The target is a DUF6415 family natural product biosynthesis protein from Streptomyces.

Target sequence: MSTSLIQEVESALYLARYEPTGERADQLRARLRERIEEFIEPASRYVDALPDNRARDVATSTVTYAGRLVTMAGPFDPVAELRLLAGSAEAVSVYAAPRDRTPRMRE

Starting nanobody, numbered sequentially along the chain: DVQLQASGGGSVQAGGSLRLSCVASQNVFSTAPSGWYRQVPGSQRERVALIFRESSGYAGSVEGRFTISRDNAKNSIYLQMNNLKPEDSAVYYCRARLSIAYWGQGTQVTVSS

Folding the sequences together gives this model.
């Protein structure tokens, strides 16, 4: 996970607790949606290439949920939306790593 | 290097319908988050509709009136706009998100009272 994504996730958790509405929160929600959109296409390709097993089922659910989250129009609870976007961006980023399109079976 | 071409805009009376089309130079809509945005002068572009795999979603102001669809064989997405209102007047842009966002050139929709 990149340094800037880590900072965005930490900021989302902070704003969810202390300032869940307003321009800063709106900008961060928009940025996290862009992050999910950036990751979701390569993550989908990676997940679709996994062997048909439980690990693939979990990864598929992660990508499917992220797709539903970014396509749904609001309104959402502002606290919940920050937390959900941050968690989803973090989760799909794992599958979007640019190193190898085959499943990681070795180091 | 991905090129998107939007079309189908025009002038209609309130209550009318239009169908926008966006053709991509490559097969991108089957896997990339894709959709329609609109912009009036002096405002930021707003998301109108988004499609990704089995999911689609709409801005609240257009839900129930607009429908996004995709035809992978034609490398195209569409926006069916029904019961149009003067507030829907804008330049409509299609978009596909890969590593970067690719945008169409826009197509003007004008809805008269």
């Amino acid at each position: 996970m990149s340094t800037s994504l880590i900072q965005e996730v930490e900021s989302a958790l902070y704003l969810a607790r202390y300032e869940p509405t307003g321009e800063r929160a709106d900008q961060l929600r928009a940025r996290l949606r862009e992050r999910i959109e950036e990751f979701i296409e390569p993550a989908s390709r990676y997940v679709d290439a996994l062997p048909d097993n439980r690990a693939r089922d979990v990864a598929t659910s992660t990508v499917t949920y992220a797709g539903r989250l970014v396509t749904m129009a609001g309104p959402f609870d502002p606290v919940a939306e920050l937390r959900l976007l941050a968690g989803s961006a973090e989760a799909v980023s794992v599958y979007a790593a640019p190193r190898d399109r085959t499943p990681r079976m070795r180091e | 290097d991905v090129q998107l071409q939007a079309s189908g805009g025009g002038s209609v009376q309130a209550g009318g319908s239009l169908r926008l089309s966006c053709v991509a130079s490559q097969n991108v809509f089957s896997t990339a988050p894709s959709g329609w945005y609109r912009q009036v002068p002096g405002s930021q572009r707003e998301r109108v509709a988004l499609i990704f795999r089995e999911s689609s979603g709409y801005a609240g102001s257009v839900e129930g009136r607009f429908t996004i669809s995709r035809d992978n064989a034609k490398n195209s997405i569409y926006l069916q706009m029904n019961n149009l209102k003067p507030e829907d007047s804008a330049v409509y842009y299609c978009r596909a998100r890969l590593s970067i966002a690719y945008w169409g050139q826009g197509t003007q929709v004008t809805v008269s009272s």

All structures and outcomes here are computed predictions rather than experimental measurements.

## Round 1: Arg97→Gln

Problem: What happens when the binder's CDR3 loses a positive charge through Arg97→Gln?

Solution: Computed binding drops sharply. Arg97 forms a salt bridge with the target's Glu34 and lies against Glu37 and Glu38. With neutral glutamine the binder has no reliable placement, suggesting that this acidic helical patch needs a positive partner. Arg97 stays.

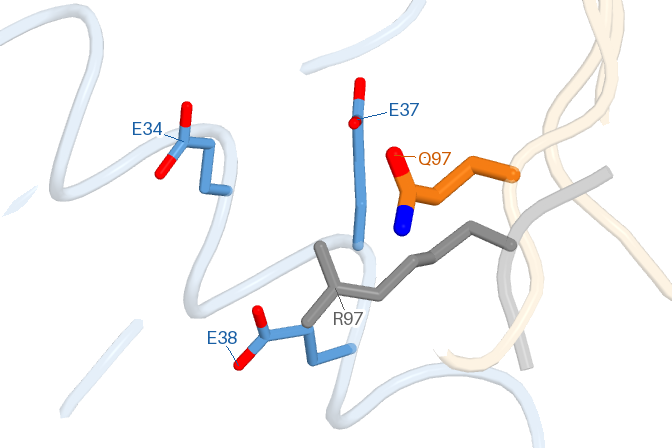
Arg97→Gln near Glu34, Glu37 and Glu38, with the old side chain gray, the new one orange and target residues blue. These views use one predicted model apiece and draw its polar contacts as dashes; the discussion ignores those that don't recur across predictions.

## Round 2: Arg53→Lys

Problem: How does Arg53→Lys, an exchange of positive side chains in CDR2, affect the binder?

Solution: The modelled interface improves. Lysine keeps arginine's salt bridge with the target's Asp48 and adds a hydrogen bond to Ser44, perhaps because its compact tip fits better there. Elsewhere, the binder's Arg47 and Leu50 lose contact with the target's Val70. This variant becomes the best design so far.

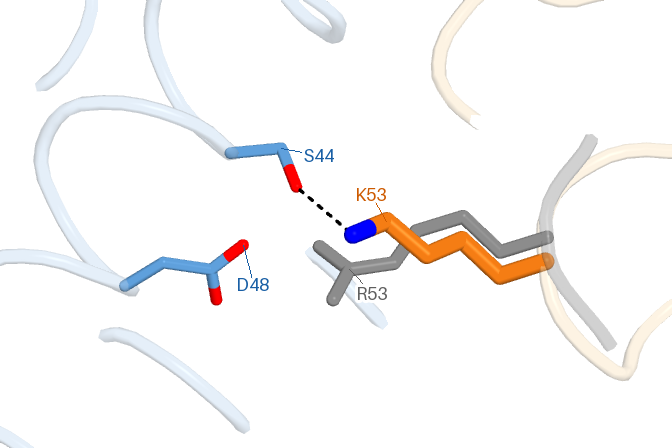
Arg53→Lys with the target's Ser44 and Asp48.

## Round 3: Phe52→Lys

Problem: What does Phe52→Lys do in the binder's CDR2?

Solution: It is predicted to impair binding severely. Phe52 rests on the target's Ile40, Val63 and Gly67, a nonpolar helical surface. The lysine variant has no dependable pose, plausibly because it removes the ring and brings a charge to a greasy patch. Phe52 stays.

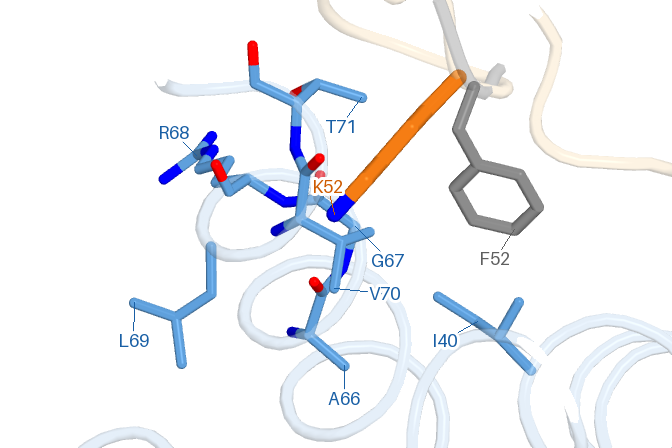
Phe52→Lys laid onto the earlier design's pose, near the target's Ile40, Gly67, Val70 and Thr71.

## Round 4: Phe52→Leu

Problem: How does the binder fare with Phe52→Leu, which keeps the position hydrophobic?

Solution: The predicted effect is strongly negative, and the binder's placement is again uncertain. Hydrophobicity alone seems insufficient: covering the target's Ile40, Val63 and Gly67 probably takes a broad, flat ring. The mutation is dropped.

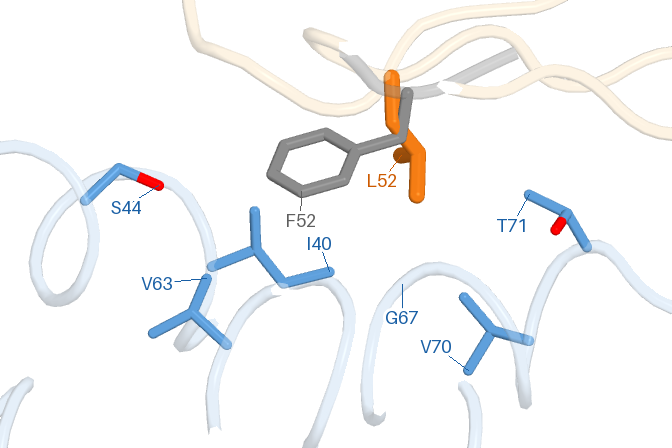
Phe52→Leu near the target's Ile40, Val63 and Gly67.

## Round 5: Thr31→Tyr

Problem: What follows from enlarging a CDR1 side chain of the binder with Thr31→Tyr?

Solution: Computed binding is essentially unchanged. Threonine only grazes the target's Glu41, whereas tyrosine lies against it. A ring on a charged, probably exposed side chain may offer little, so Thr31 stays.

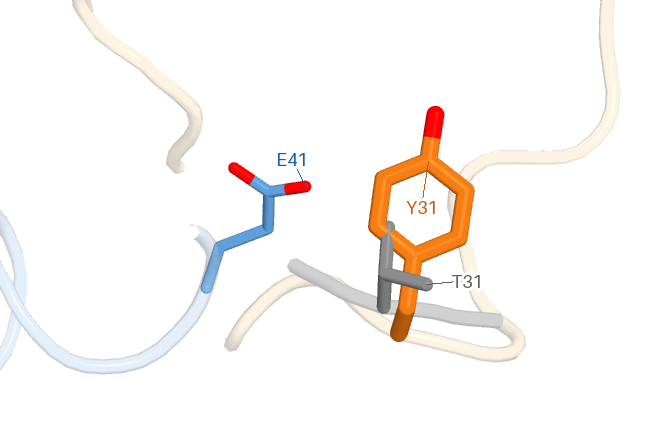
Thr31→Tyr beside the target's Glu41.

## Round 6: Leu50→Tyr

Problem: What is the effect of Leu50→Tyr in the binder's CDR2?

Solution: The modelled interface deteriorates badly. Leu50 sits against the target's Thr71, while the tyrosine variant cannot be placed with confidence. The ring may be too bulky for the space beside this helix. Leu50 stays.

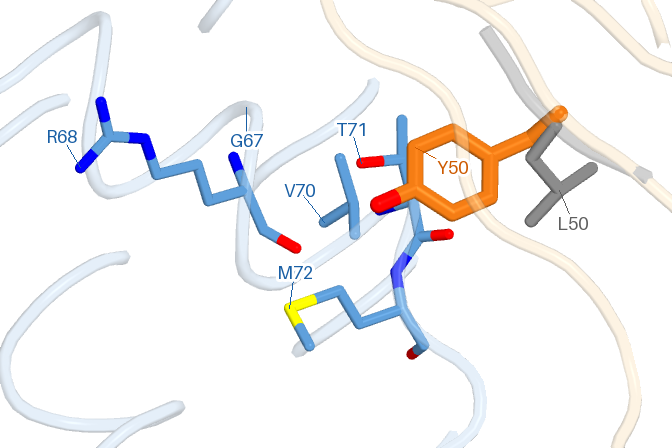
Leu50→Tyr laid onto the earlier design's pose, near the target's Gly67, Val70 and Thr71.

## Round 7: Lys53→Gln

Problem: How does the binder respond to Lys53→Gln, which is polar but neutral?

Solution: Computed binding falls steeply. Lysine engages the target's Ser44 and Asp48, but glutamine leaves the pose unresolved. It can form hydrogen bonds but not a salt bridge, so the charge shared by arginine and lysine appears to be what matters. Lys53 stays.

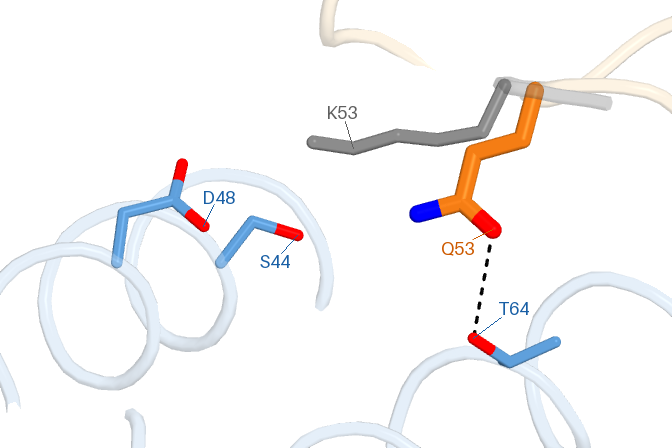
Lys53→Gln with the target's Ser44, Asp48 and Thr64.

## Round 8: Leu50→Val

Problem: What does shortening the binder's side chain with Leu50→Val do?

Solution: The predicted effect is negative. Valine still touches the target's Thr71, and the binder's Arg47 regains its hydrogen bond to the backbone of the target's Val70. These contacts do not explain the decline, though valine may fill the space less well. Leucine is kept.

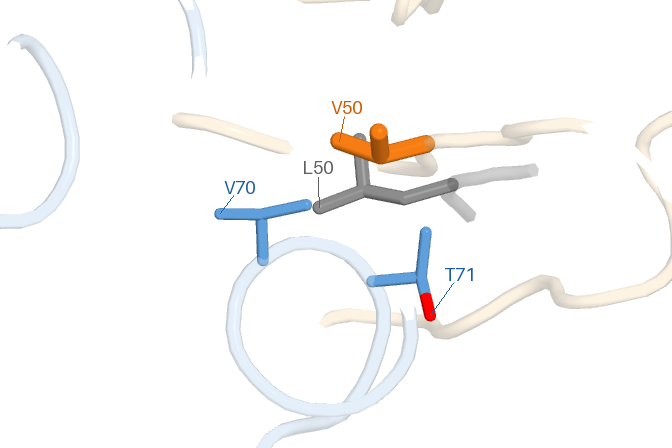
Leu50→Val with the target's Val70 and Thr71.

## Round 9: Ala59→Val

Problem: What comes of Ala59→Val in the binder's CDR2?

Solution: The modelled interface is about as good as before. Both side chains merely brush Ala73 in a target loop, so the added bulk seems to find little to hold. Ala59 stays.

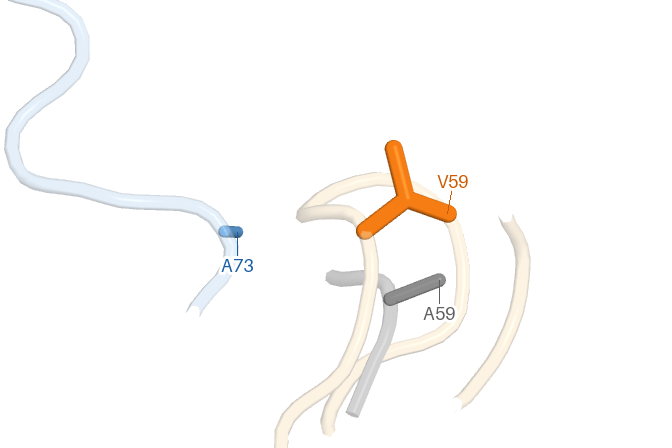
Ala59→Val beside the target's Ala73.

## Round 10: Ser55→Pro

Problem: How does Ser55→Pro affect the binder's CDR2?

Solution: It is predicted to impair binding greatly. Serine nestles against the target's Arg68 and Thr71, and no trustworthy pose emerges with proline. Proline restricts the backbone and lacks an amide hydrogen, which may distort the loop. Ser55 stays.

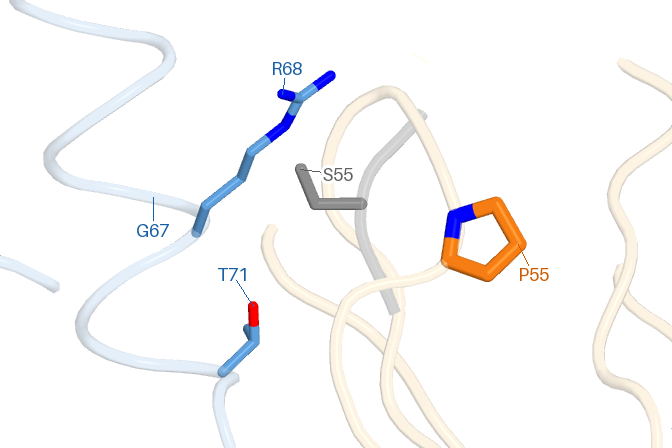
Ser55→Pro with the target's Gly67, Arg68 and Thr71.

## Round 11: Gly57→Leu

Problem: What happens when Gly57→Leu adds a side chain to the binder's CDR2?

Solution: Computed binding goes far down. The backbone of Gly57 hydrogen-bonds to that of the target's Thr71, an approach that probably leaves little room for a side chain. With leucine the binder's position becomes uncertain, and glycine is kept.

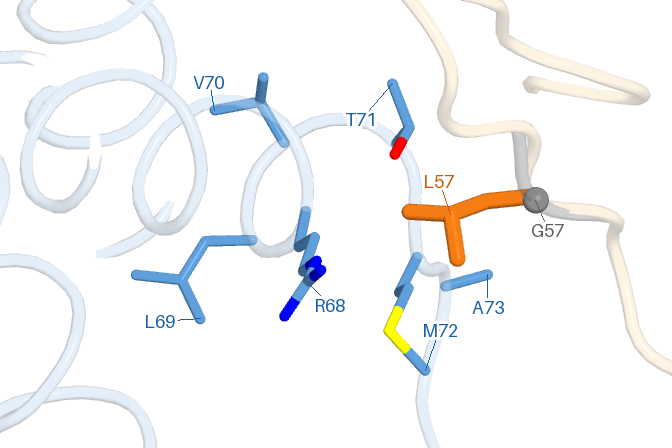
Gly57→Leu laid onto the earlier design's pose, near the target's Val70, Thr71 and Met72.

## Round 12: Pro33→Leu

Problem: What does Pro33→Leu do in the binder's CDR1?

Solution: It is predicted to improve binding. Proline contacts the target's Glu37 and Ile40, while leucine contacts Glu37 and Val70, its longer nonpolar side chain reaching a second helix. The binder's Arg97 also picks up a salt bridge with the target's Glu34 that the preceding model lacks. Either change may contribute, and this is now the best design so far.

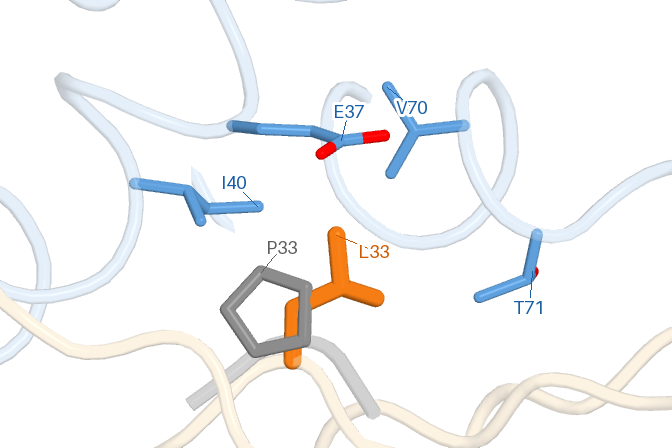
Pro33→Leu with the target's Glu37, Ile40, Val70 and Thr71.

## Round 13: Arg97→Lys

Problem: How does the binder's CDR3 take Arg97→Lys, which preserves the charge?

Solution: The predicted effect is neutral. In this comparison arginine forms salt bridges with the target's Glu34 and Glu37, while lysine only skims Glu37, Glu38 and Glu41. Set beside the glutamine result, this suggests that a charge near the patch matters more than any particular pairing. Arg97 stays.

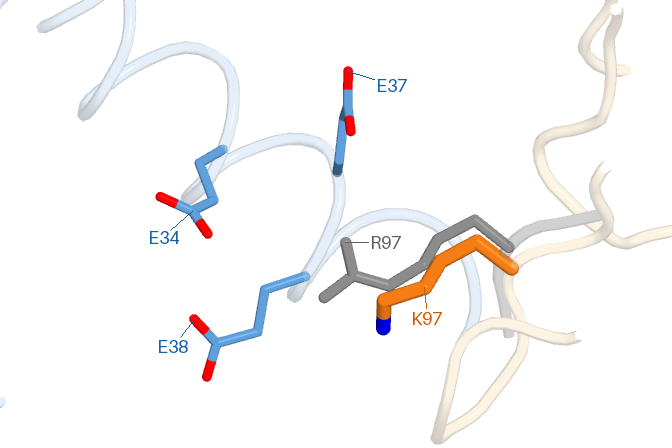
Arg97→Lys with the target's Glu34, Glu37 and Glu38.

## Round 14: Leu50→His

Problem: What is the result of giving the binder a small, polar ring with Leu50→His?

Solution: The modelled interface deteriorates sharply. Leucine's contact with the target's Thr71 gives way to an uncertain pose. Histidine's rigid shape or its polarity may suit the site poorly, and the mutation is discarded.

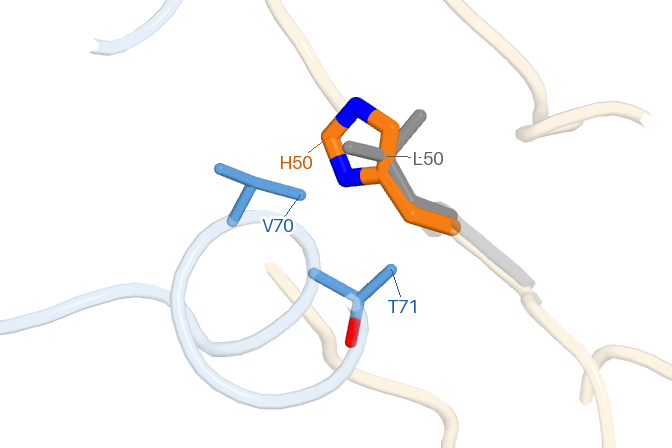
Leu50→His with the target's Val70 and Thr71.

## Round 15: Tyr58→Val

Problem: What happens when Tyr58→Val removes a ring from the binder's CDR2?

Solution: Computed binding goes up. Both residues make only glancing contact with the target's Thr71 and Ala73, so the contacts do not explain the gain. An effect on the binder's own conformation is possible. Val58 joins Lys53 and Leu33 in the best design so far.

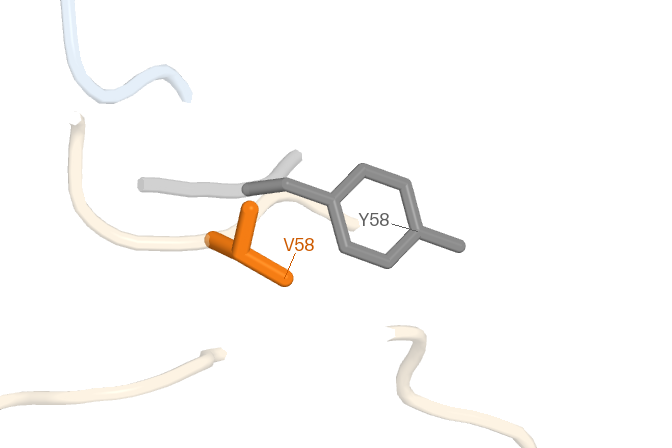
Tyr58→Val, with no target residue close enough to be drawn.

## Round 16: Leu50→Phe

Problem: How does the binder fare with the nonpolar ring of Leu50→Phe?

Solution: The predicted effect is strongly negative. Where leucine rests on the target's Thr71, phenylalanine yields no reliable arrangement. Tyrosine and histidine do likewise, so ring shape is a likelier obstacle than polarity. Leu50 stays.

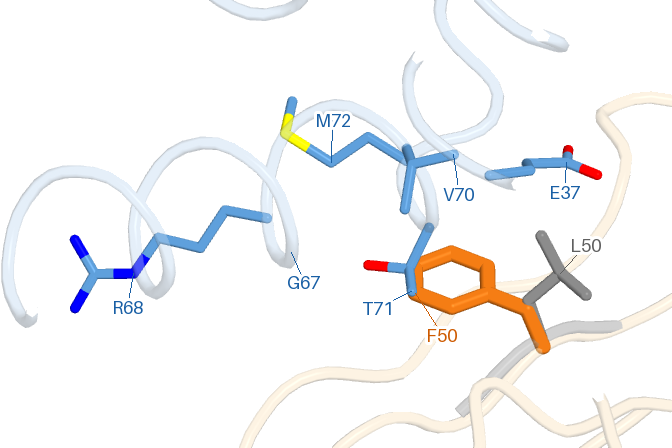
Leu50→Phe laid onto the earlier design's pose, near the target's Glu37, Val70 and Thr71.

## Round 17: Arg97→Thr

Problem: What does the short, neutral side chain of Arg97→Thr do for the binder?

Solution: Computed binding drops a long way. Arginine pairs with the target's Glu34 and lies along Glu37 and Glu38, whereas threonine hardly reaches Glu37 and Glu41. As with glutamine, the missing charge is the likely cause. Arg97 is kept.

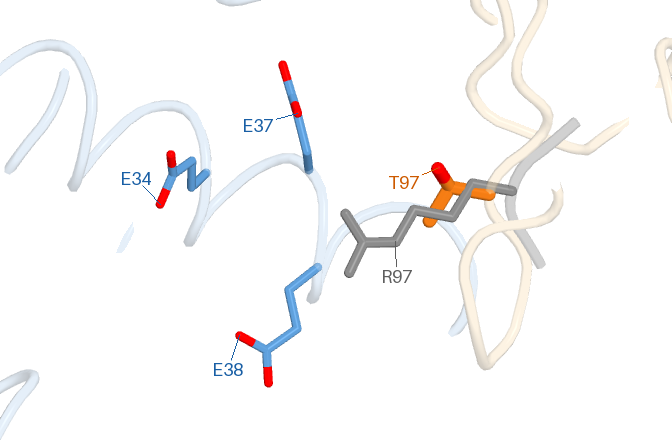
Arg97→Thr with the target's Glu34, Glu37 and Glu38.

## What this target wants

The best design overall carries Pro33→Leu, Arg53→Lys and Tyr58→Val. Its computed binding is far better than the starting design's, and its interface is predicted with confidence.

Final sequence: DVQLQASGGGSVQAGGSLRLSCVASQNVFSTALSGWYRQVPGSQRERVALIFKESSGVAGSVEGRFTISRDNAKNSIYLQMNNLKPEDSAVYYCRARLSIAYWGQGTQVTVSS

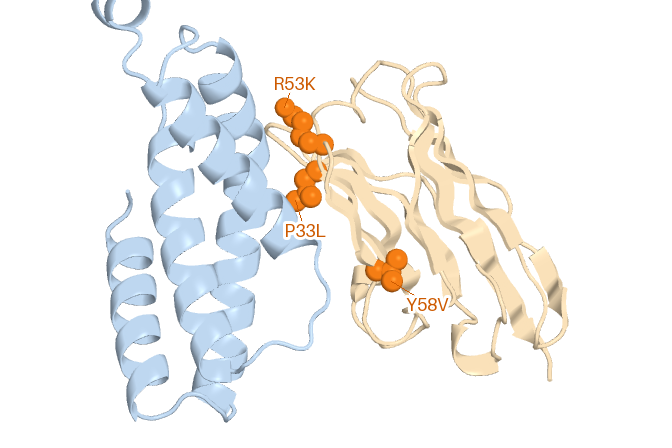
The final complex, with the target pale blue, the binder pale orange and side chains that differ from the start as orange spheres.

The predictions favor positive charges facing the target's acidic helical surface: lysine at binder position 53 for Asp48 and Ser44, and arginine or lysine at 97 for the patch of Glu34, Glu37 and Glu38. The binder's Arg47 and Arg95 also pair with the target's Glu37, and Leu98 rests on its Glu41. None of these three is varied here, and Arg47 sits close to the like charge of the target's Arg33.

Nonpolar contacts appear to depend on shape. The predictions favor phenylalanine at binder position 52 over the target's Ile40 and Val63, leucine at 50 against Thr71, and leucine at 33, which in the final model touches Glu37 and Ile40. In the binder's CDR2 they also favor Ser55, Gly57 and, for unclear reasons, Val58.

The changes to avoid in the binder, by these predictions, are neutral residues at 53 or 97, lysine or leucine at 52, rings or the shorter valine at 50, proline at 55 and bulk at 57. The larger side chains tried at 31 and 59 bring no computed benefit.